Biochemist: How does an antibody grip strands where small glycines and alanine alternate with tyrosines and polar groups, beside loops bearing greasy side chains?

Structural biologist: That is the problem posed by this gp53-like domain-containing protein from Pseudomonas. All structures and binding outcomes here are computed, not measured.

Biochemist: The target sequence is: MTPLRVFQAIAKRVVQASESIAGVAKIATQVQTDSGADTTTIVTPKTLRFGFSASLTTNGYIVFPSWLGGFIIQWIGLSTLGIQGAYSSFTLAFPNVCLAVFPSTLNGSAPGSVSLGAKNQNGFTLYSELLPCGFCAIAFGR

The starting Fv is: VH: QVQLQQPGTELVKPGASVKLSCKASGYTSDFNAVHWVKQRPGQGLEWIGHIDPVDGSTNYNEKFKRMATLTVDKSSSTAYMQLSSLTSEDSAVYYCARRDSYETGYLAYWGQGTSVTVSS VL: EIQMTQTTSSLSASLGDRVTISCRASQDIRNYLNWYQQKPDGTVKLLIYYANKLQSGVPSRFSGSGSGTDYSLTISNLEQEDIATYFCQQGRSRSPTFGGGTKLEIK

Modelled complex:
Amino acid sequence: MTPLRVFQAIAKRVVQASESIAGVAKIATQVQTDSGADTTTIVTPKTLRFGFSASLTTNGYIVFPSWLGGFIIQWIGLSTLGIQGAYSSFTLAFPNVCLAVFPSTLNGSAPGSVSLGAKNQNGFTLYSELLPCGFCAIAFGR
Amino acid sequence: QVQLQQPGTELVKPGASVKLSCKASGYTSDFNAVHWVKQRPGQGLEWIGHIDPVDGSTNYNEKFKRMATLTVDKSSSTAYMQLSSLTSEDSAVYYCARRDSYETGYLAYWGQGTSVTVSS
Amino acid sequence: EIQMTQTTSSLSASLGDRVTISCRASQDIRNYLNWYQQKPDGTVKLLIYYANKLQSGVPSRFSGSGSGTDYSLTISNLEQEDIATYFCQQGRSRSPTFGGGTKLEIK
Repeated sequence: MTPLRVFQAIAKRVVQASESIAGVAKIATQVQTDSGADTTTIVTPKTLRFGFSASLTTNGYIVFPSWLGGFIIQWIGLSTLGIQGAYSSFTLAFPNVCLAVFPSTLNGSAPGSVSLGAKNQNGFTLYSELLPCGFCAIAFGR
Repeated sequence: QVQLQQPGTELVKPGASVKLSCKASGYTSDFNAVHWVKQRPGQGLEWIGHIDPVDGSTNYNEKFKRMATLTVDKSSSTAYMQLSSLTSEDSAVYYCARRDSYETGYLAYWGQGTSVTVSS
Repeated sequence: EIQMTQTTSSLSASLGDRVTISCRASQDIRNYLNWYQQKPDGTVKLLIYYANKLQSGVPSRFSGSGSGTDYSLTISNLEQEDIATYFCQQGRSRSPTFGGGTKLEIK
């Protein structure tokens, strides 16, 4: 009966881990990870990365994990505005909303400006003081 | 093919305001801004401003900024220009125009124009 | 602002003629130049964009040329339907500007 007594002793001494007590903890569900309210479970790589994706290229994006609200950062690293009010599409359409677009000129030695015309989940339009105008842009949304 | 419909004539008294309409039909994009152009009798074309239908953002020729107000009603696909404090110098034909696809980016579609006459 | 000048305000020509209408910009517009036709009934139509590109549906007898500050519209084999006023317009700056127009009449 020694093996049975050993199992019983282990079960009685298994305690919930805390900041002051060494013990065991359950694996957090995705809901628990996203909510951030639980203090008794362990986050795993799967729940930590859920919803993450990235394309780290010249015209790229970062989709943040679900526990960061599915936030998306996108950019256009180099393009040219050749028509006033021309449309530029995002590499990845925002599933819910485009919150902001920040264009910048790439003209280096000459003063110039670009301004945002319109934006939505799929893209944006630009105007410049003079054409042609090199630009880059960064956009945020979810 | 985009078509722009404007009323033919408006008769207005000095000092009054008028609201001109430009209704789009056919294939349209919210990104294709609506431009407004003035032409006085026997004279050339003068750009007034544009409005982007997506968010209602506007850009004005400084000459017209104090008298013209551009708006859009997306549900009816109609752009409006309100002209205020009219004088005889504002008697003109007022066109609306839209760019085509962004590949050409120019005023490819024009309304027939609204003839505004300011007289007592 | 960029000013556009069409020094010829009216022009008379015969059917079948080759007609050239000139336009000058106050500064380099880098071929961001459009041509419009306004018929006598007031109908306006884009003919040429980016100095020399033909808009869809426009007859090939229309052509554009030029660069820098000097631009031209050419109509070959003039037809009755070409009675109109022709305007140039620069699209380089945020605020477009138009030339004064050239009225074309048939002799």

Numbering runs sequentially along each chain. Antibody residues are marked VH or VL; the rest are the target's. Is VH Ala33→Thr with VL Tyr32→Met and Ser93→Arg expected to keep, gain or lose binding?

Structural biologist: Likely to lose heavily. No reliable pose emerges. VL Tyr32 normally lies against Gly82 and Leu131, and methionine may not replace its flat ring, though either other mutation could be responsible.

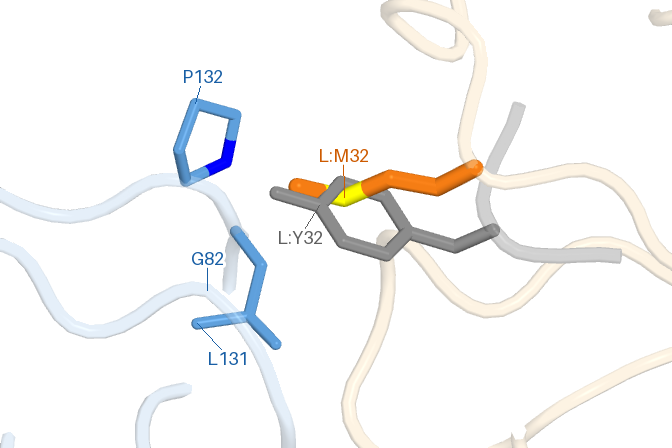
VL Tyr32→Met near Gly82, Leu131 and Pro132, with old side chains gray, new ones orange and target residues blue. Here and below, any dashes link polar atoms that lie close in one sampled model; a bond that most other predictions lack is treated as absent in the text.

Biochemist: Gain, loss or no change from VH Ser57→Asn with VL Tyr32→Gly and Gly91→Ser?

Structural biologist: A large predicted loss, with docking uncertain. Glycine removes the ring beside Leu131, while asparagine may not reproduce VH Ser57's hydrogen bond to the Gly117 backbone.

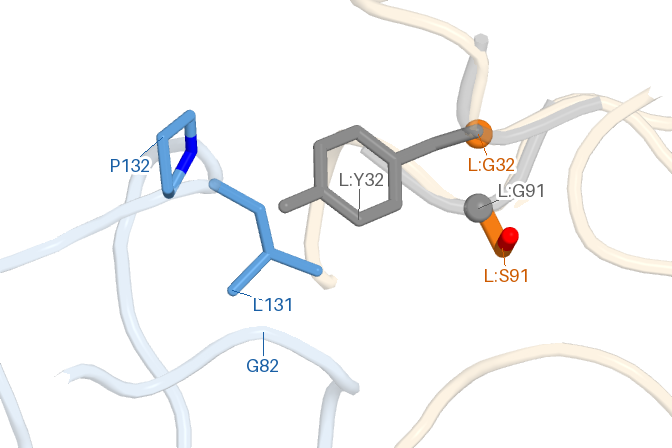
VL Tyr32→Gly and Gly91→Ser on the earlier pose, with Gly82, Leu131 and Pro132.

Biochemist: How do you judge VH Val54→Leu and Asp55→Asn with VL Tyr32→Trp?

Structural biologist: Seemingly a severe loss, without a trustworthy pose. Both original VH residues rest on Ala118. Tryptophan preserves aromaticity, so ring shape may matter, but these mutations cannot be separated.

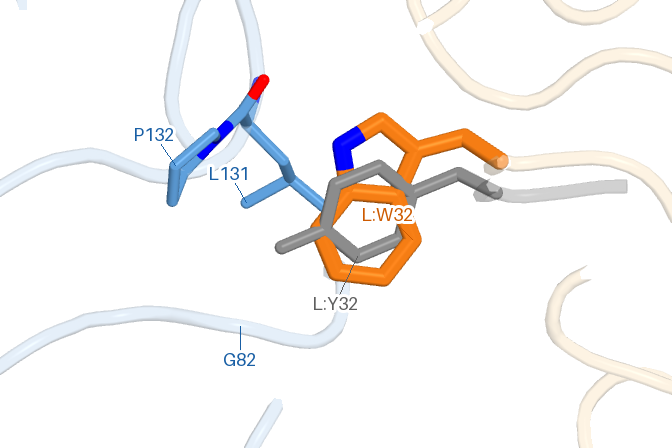
VL Tyr32→Trp on the earlier pose, with Gly82, Leu131 and Pro132.

Biochemist: Do VH Phe31→His and Asp55→Asn with VL Arg92→Trp undermine the reference?

Structural biologist: Yes, badly, in the prediction; the complex is unresolved. VH Phe31 ordinarily covers Tyr87, Ala118 and neighbouring strand residues. VL Arg92 lies along Leu130 and Leu131, hydrogen-bonding to the latter's backbone, which a rigid indole may struggle to match.

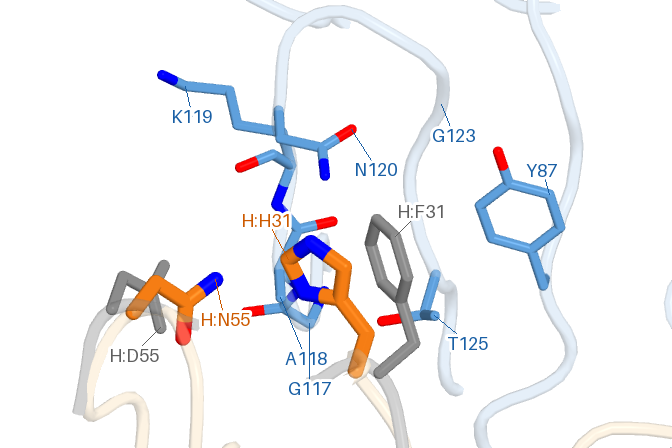
VH Phe31→His and Asp55→Asn on the earlier pose, with Tyr87, Ala118 and Asn120.

Biochemist: Characterise VH Phe31→Tyr and Asp52→Phe with VL Arg92→Tyr.

Structural biologist: Greatly impaired predicted binding, and no dependable pose. Phenylalanine cannot make VH Asp52's hydrogen bond to Tyr127, and the new rings may crowd the strands or the Leu131 loop.

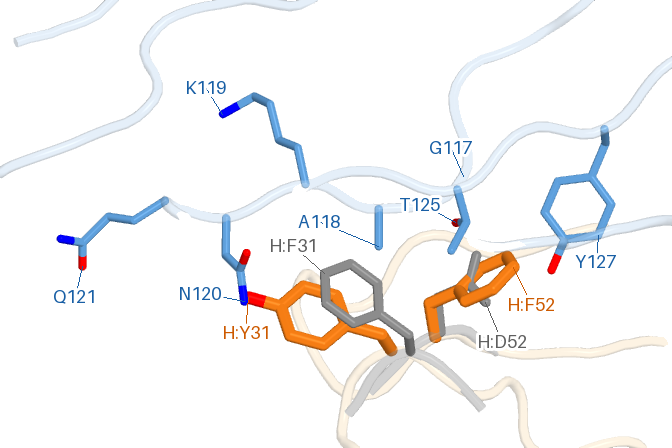
VH Phe31→Tyr and Asp52→Phe on the earlier pose, with Ala118, Asn120 and Tyr127.

Biochemist: What is expected of VH Asp52→Ile and Thr104→Asp?

Structural biologist: Likely to gain substantially. VH Ile52 gives up the Tyr127 hydrogen bond but packs against Gly117, Ala118 and Tyr127, plausibly sparing the cost of burying a charge. VH Asp55 gains a hydrogen bond to the Lys119 backbone, although VL Arg94 loses its backbone bond with Glu129. VH Asp104, like the threonine, only grazes Ile83, so isoleucine is the likelier, unproven cause. This pair becomes the reference.

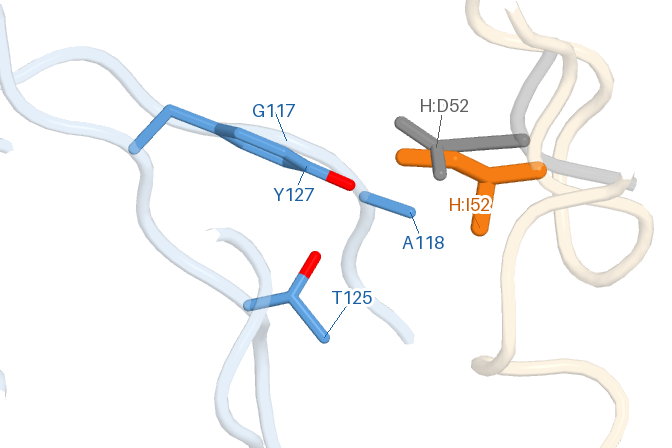
VH Asp52→Ile with Gly117, Ala118, Thr125 and Tyr127.

Biochemist: Gain or loss from VH Ile52→Trp with VL Arg94→Phe?

Structural biologist: A steep predicted loss, with no credible placement. Tryptophan may be too big for isoleucine's spot, and phenylalanine cannot supply VL Arg94's hydrogen bond to Ser115.

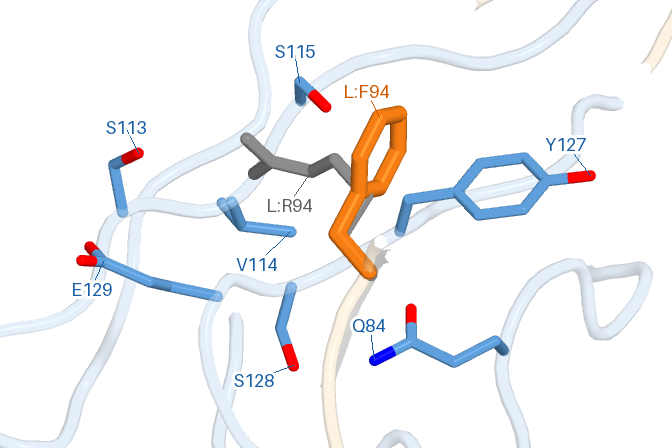
VL Arg94→Phe on the earlier pose, with Ser115, Tyr127 and Glu129.

Biochemist: And your view of VH His50→Tyr and Asp104→Val with VL Arg94→Val?

Structural biologist: Seemingly a major loss. The antibody shifts. VH Tyr50 still meets Tyr127, while VH Val104 has no lasting contact. VL Val94 retains Tyr127 and bonds backbone to backbone with Glu129, but lets go of Ser115 and Ser128, suggesting that reach and polarity help here.

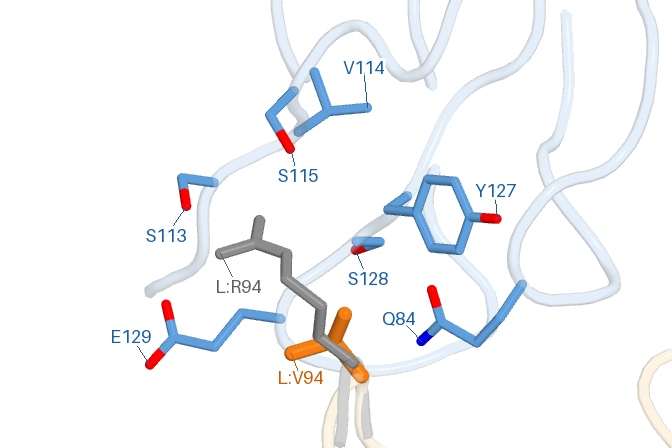
VL Arg94→Val with Ser115, Tyr127, Ser128 and Glu129.

Biochemist: Do VH Phe31→Val and Ala33→Pro with VL Arg94→Lys undermine the reference?

Structural biologist: Yes, the prediction is worse. VL Lys94 keeps the Ser115 bond and adds a salt bridge to Glu129. However, VH Val31 no longer reaches Lys119, Asn120, Gly123 or Phe124, and VH Ile52 leaves Tyr127, which VH Pro33, like alanine, merely brushes. Looser VH packing may outweigh the new charge pair.

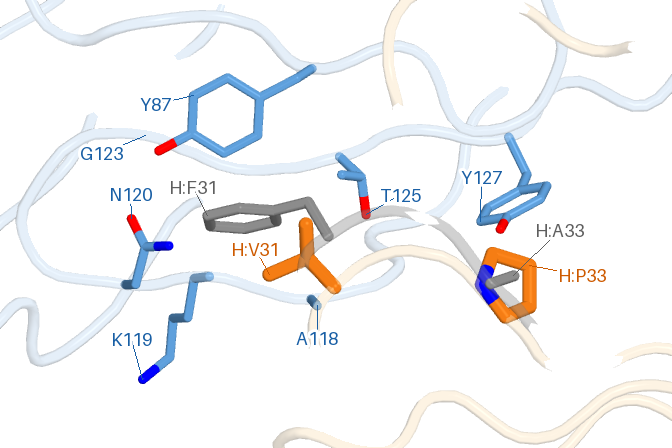
VH Phe31→Val and Ala33→Pro with Tyr87, Ala118, Asn120 and Tyr127.

Biochemist: Characterise VH Ile52→Trp and Arg99→Lys with VL Ser93→Pro.

Structural biologist: Sharply impaired modelled binding, without a settled pose. Besides adding bulk by Ala118, this risks the reference's hydrogen bonds from VH Arg99 to the Gly85 backbone and from VL Ser93's backbone to Gln84.

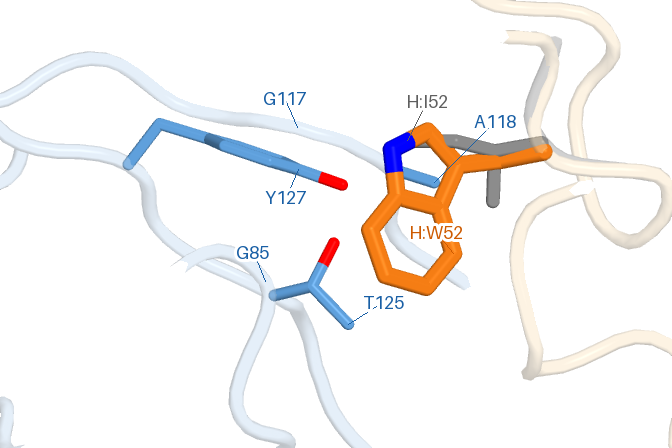
VH Ile52→Trp on the earlier pose, with Gly117, Ala118 and Tyr127.

Biochemist: Should VH Ser57→Ala with VL Arg92→Lys keep, gain or lose binding?

Structural biologist: Likely to lose. VH Ala57 touches Ala118 but lacks the hydroxyl that bonds to Gly117. VL Lys92 keeps its backbone bond to Gln84 yet releases Leu130 and Leu131, and VL Ser93 loses its Gln84 bond. Positive charge alone apparently cannot replace arginine.

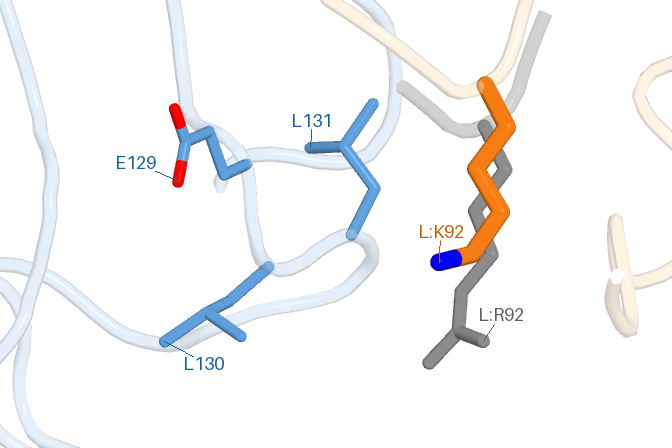
VL Arg92→Lys with Glu129, Leu130 and Leu131.

Biochemist: Gain, loss or no change from VH Phe31→His and Ile52→Phe with VL Arg92→Tyr?

Structural biologist: A large computed loss, with the orientation in doubt. VL Arg92's hold on Leu131 is again at stake, along with VH packing around Ala118. No single culprit can be identified.

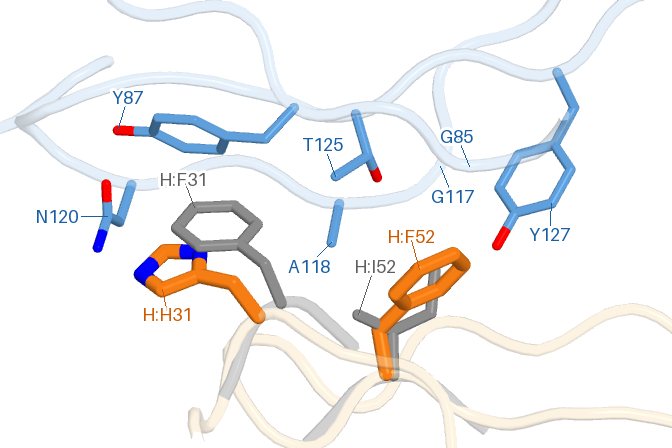
VH Phe31→His and Ile52→Phe on the earlier pose, with Tyr87, Ala118 and Tyr127.

Biochemist: How do you judge VH Phe31→Asn and Arg99→Leu with VL Ser93→Val?

Structural biologist: Seemingly a heavy loss, with no convincing complex. Asparagine offers Tyr87 no ring, leucine's side chain cannot hydrogen-bond to Gly85, and branched valine might disturb the backbone bond to Gln84.

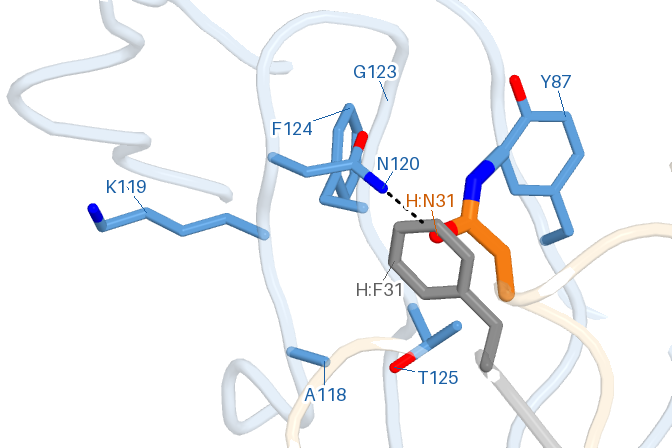
VH Phe31→Asn with Tyr87, Ala118, Asn120 and Thr125.

Biochemist: Do VH Phe31→His, Asp104→Tyr and Gly105→Asp undermine the reference?

Structural biologist: No, they are predicted to build on it, and they become the new reference. VH Asp105, where glycine had no steady contact, packs against Ile83 and hydrogen-bonds to the Gln84 backbone. VH Tyr104 still only skims Ile83, and VH His31 retains just Tyr87. VH Ile52 moves from Gly117, Ala118 and Tyr127 to Gly85, VH Val54 reaches Tyr87, and VH His50 hydrogen-bonds to Tyr127. This rearrangement may compensate for phenylalanine's broad coverage. Histidine also appears in earlier losing candidates, so context seems to matter.

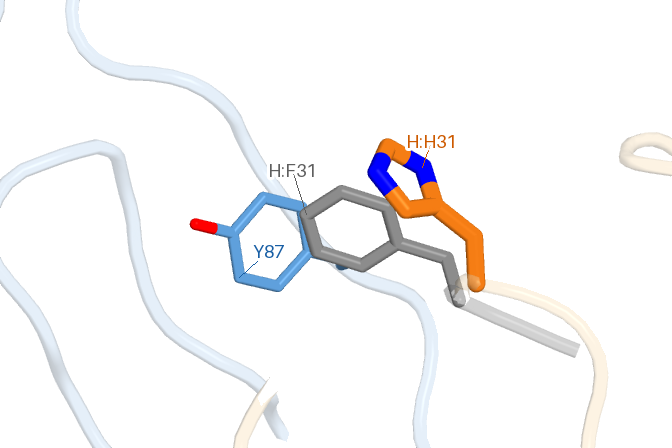
VH Phe31→His beside Tyr87, with the old binder laid onto the new pose.

Biochemist: Characterise VH Asp55→Glu, Arg99→Trp and Ser101→Ile.

Structural biologist: Severely impaired predicted binding, with no reliable docking. In the reference, VH Asp55 lies against Tyr87 and Ala118 and hydrogen-bonds to Thr125; longer glutamate could overshoot. Tryptophan endangers VH Arg99's contacts with Ile83 and the Gln84 backbone, while VH Ser101 is peripheral.

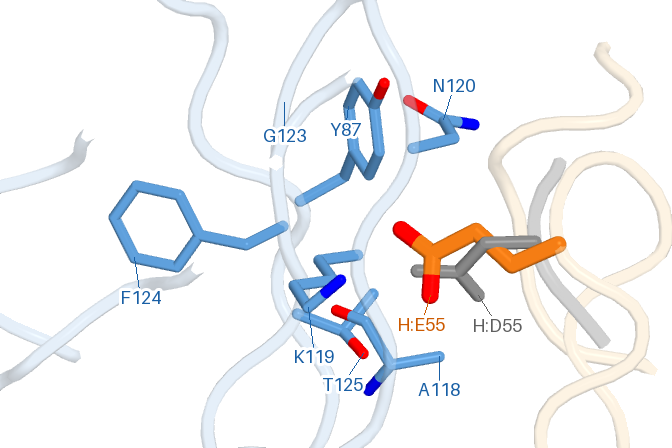
VH Asp55→Glu on the earlier pose, with Tyr87, Ala118 and Thr125.

Biochemist: What is expected of VH Tyr102→Glu with VL Gly91→Leu and Pro96→Ser?

Structural biologist: Likely to gain, so these are kept. The contacts do not explain it. VH Glu102 remains marginal at Ile83, VL Leu91 only brushes Gln84 and Leu131, VL Ser96 makes no stable contact, and VH Arg99 loses its hold on Ile83 and Gln84.

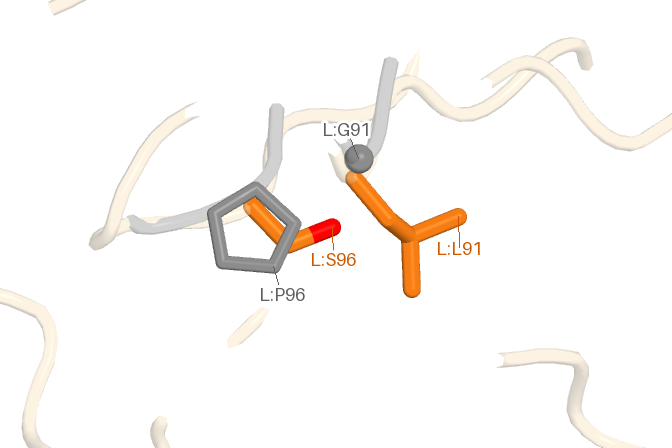
VL Gly91→Leu and Pro96→Ser, with no target residue close enough to be drawn.

Biochemist: Which candidate is best overall?

Structural biologist: That last one, predicted to be far better than the start, with a confidently modelled interface. It carries VH His31, Ile52, Glu102, Tyr104 and Asp105, plus VL Leu91 and Ser96: VH: QVQLQQPGTELVKPGASVKLSCKASGYTSDHNAVHWVKQRPGQGLEWIGHIIPVDGSTNYNEKFKRMATLTVDKSSSTAYMQLSSLTSEDSAVYYCARRDSEEYDYLAYWGQGTSVTVSS VL: EIQMTQTTSSLSASLGDRVTISCRASQDIRNYLNWYQQKPDGTVKLLIYYANKLQSGVPSRFSGSGSGTDYSLTISNLEQEDIATYFCQQLRSRSSTFGGGTKLEIK

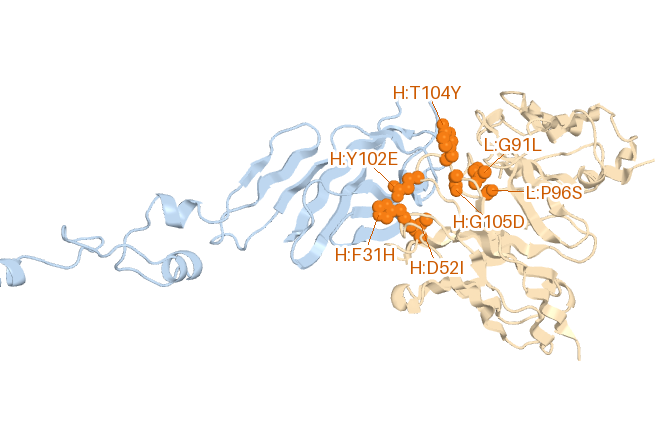
The final complex, target pale blue and antibody pale orange, with side chains that differ from the start as orange spheres.

Biochemist: What does this target want from a binder?

Structural biologist: On the strands, the predictions favor a medium-sized aliphatic residue at VH 52, against Gly85 and Thr125, surrounded by compact hydrogen-bonding groups: VH His50 to Tyr127, VH Asp55 to Thr125, and VH Ser57 to both. VH His31 and Val54 cover Tyr87.

At the loops, they favor VH Asp105 against Ile83, the VL Tyr32 ring against Leu131 and Pro132, and VL Arg92 bonding to Gln84 and the Leu131 backbone. VL Arg94 supplies a long hydrogen-bond donor for Ser115 while packing against Tyr127.

They disfavor aromatics at VH 52, nonpolar residues at VL 94, and replacing VL Tyr32, VL Arg92 or VH Arg99. Every candidate combines mutations, so these preferences remain inferences.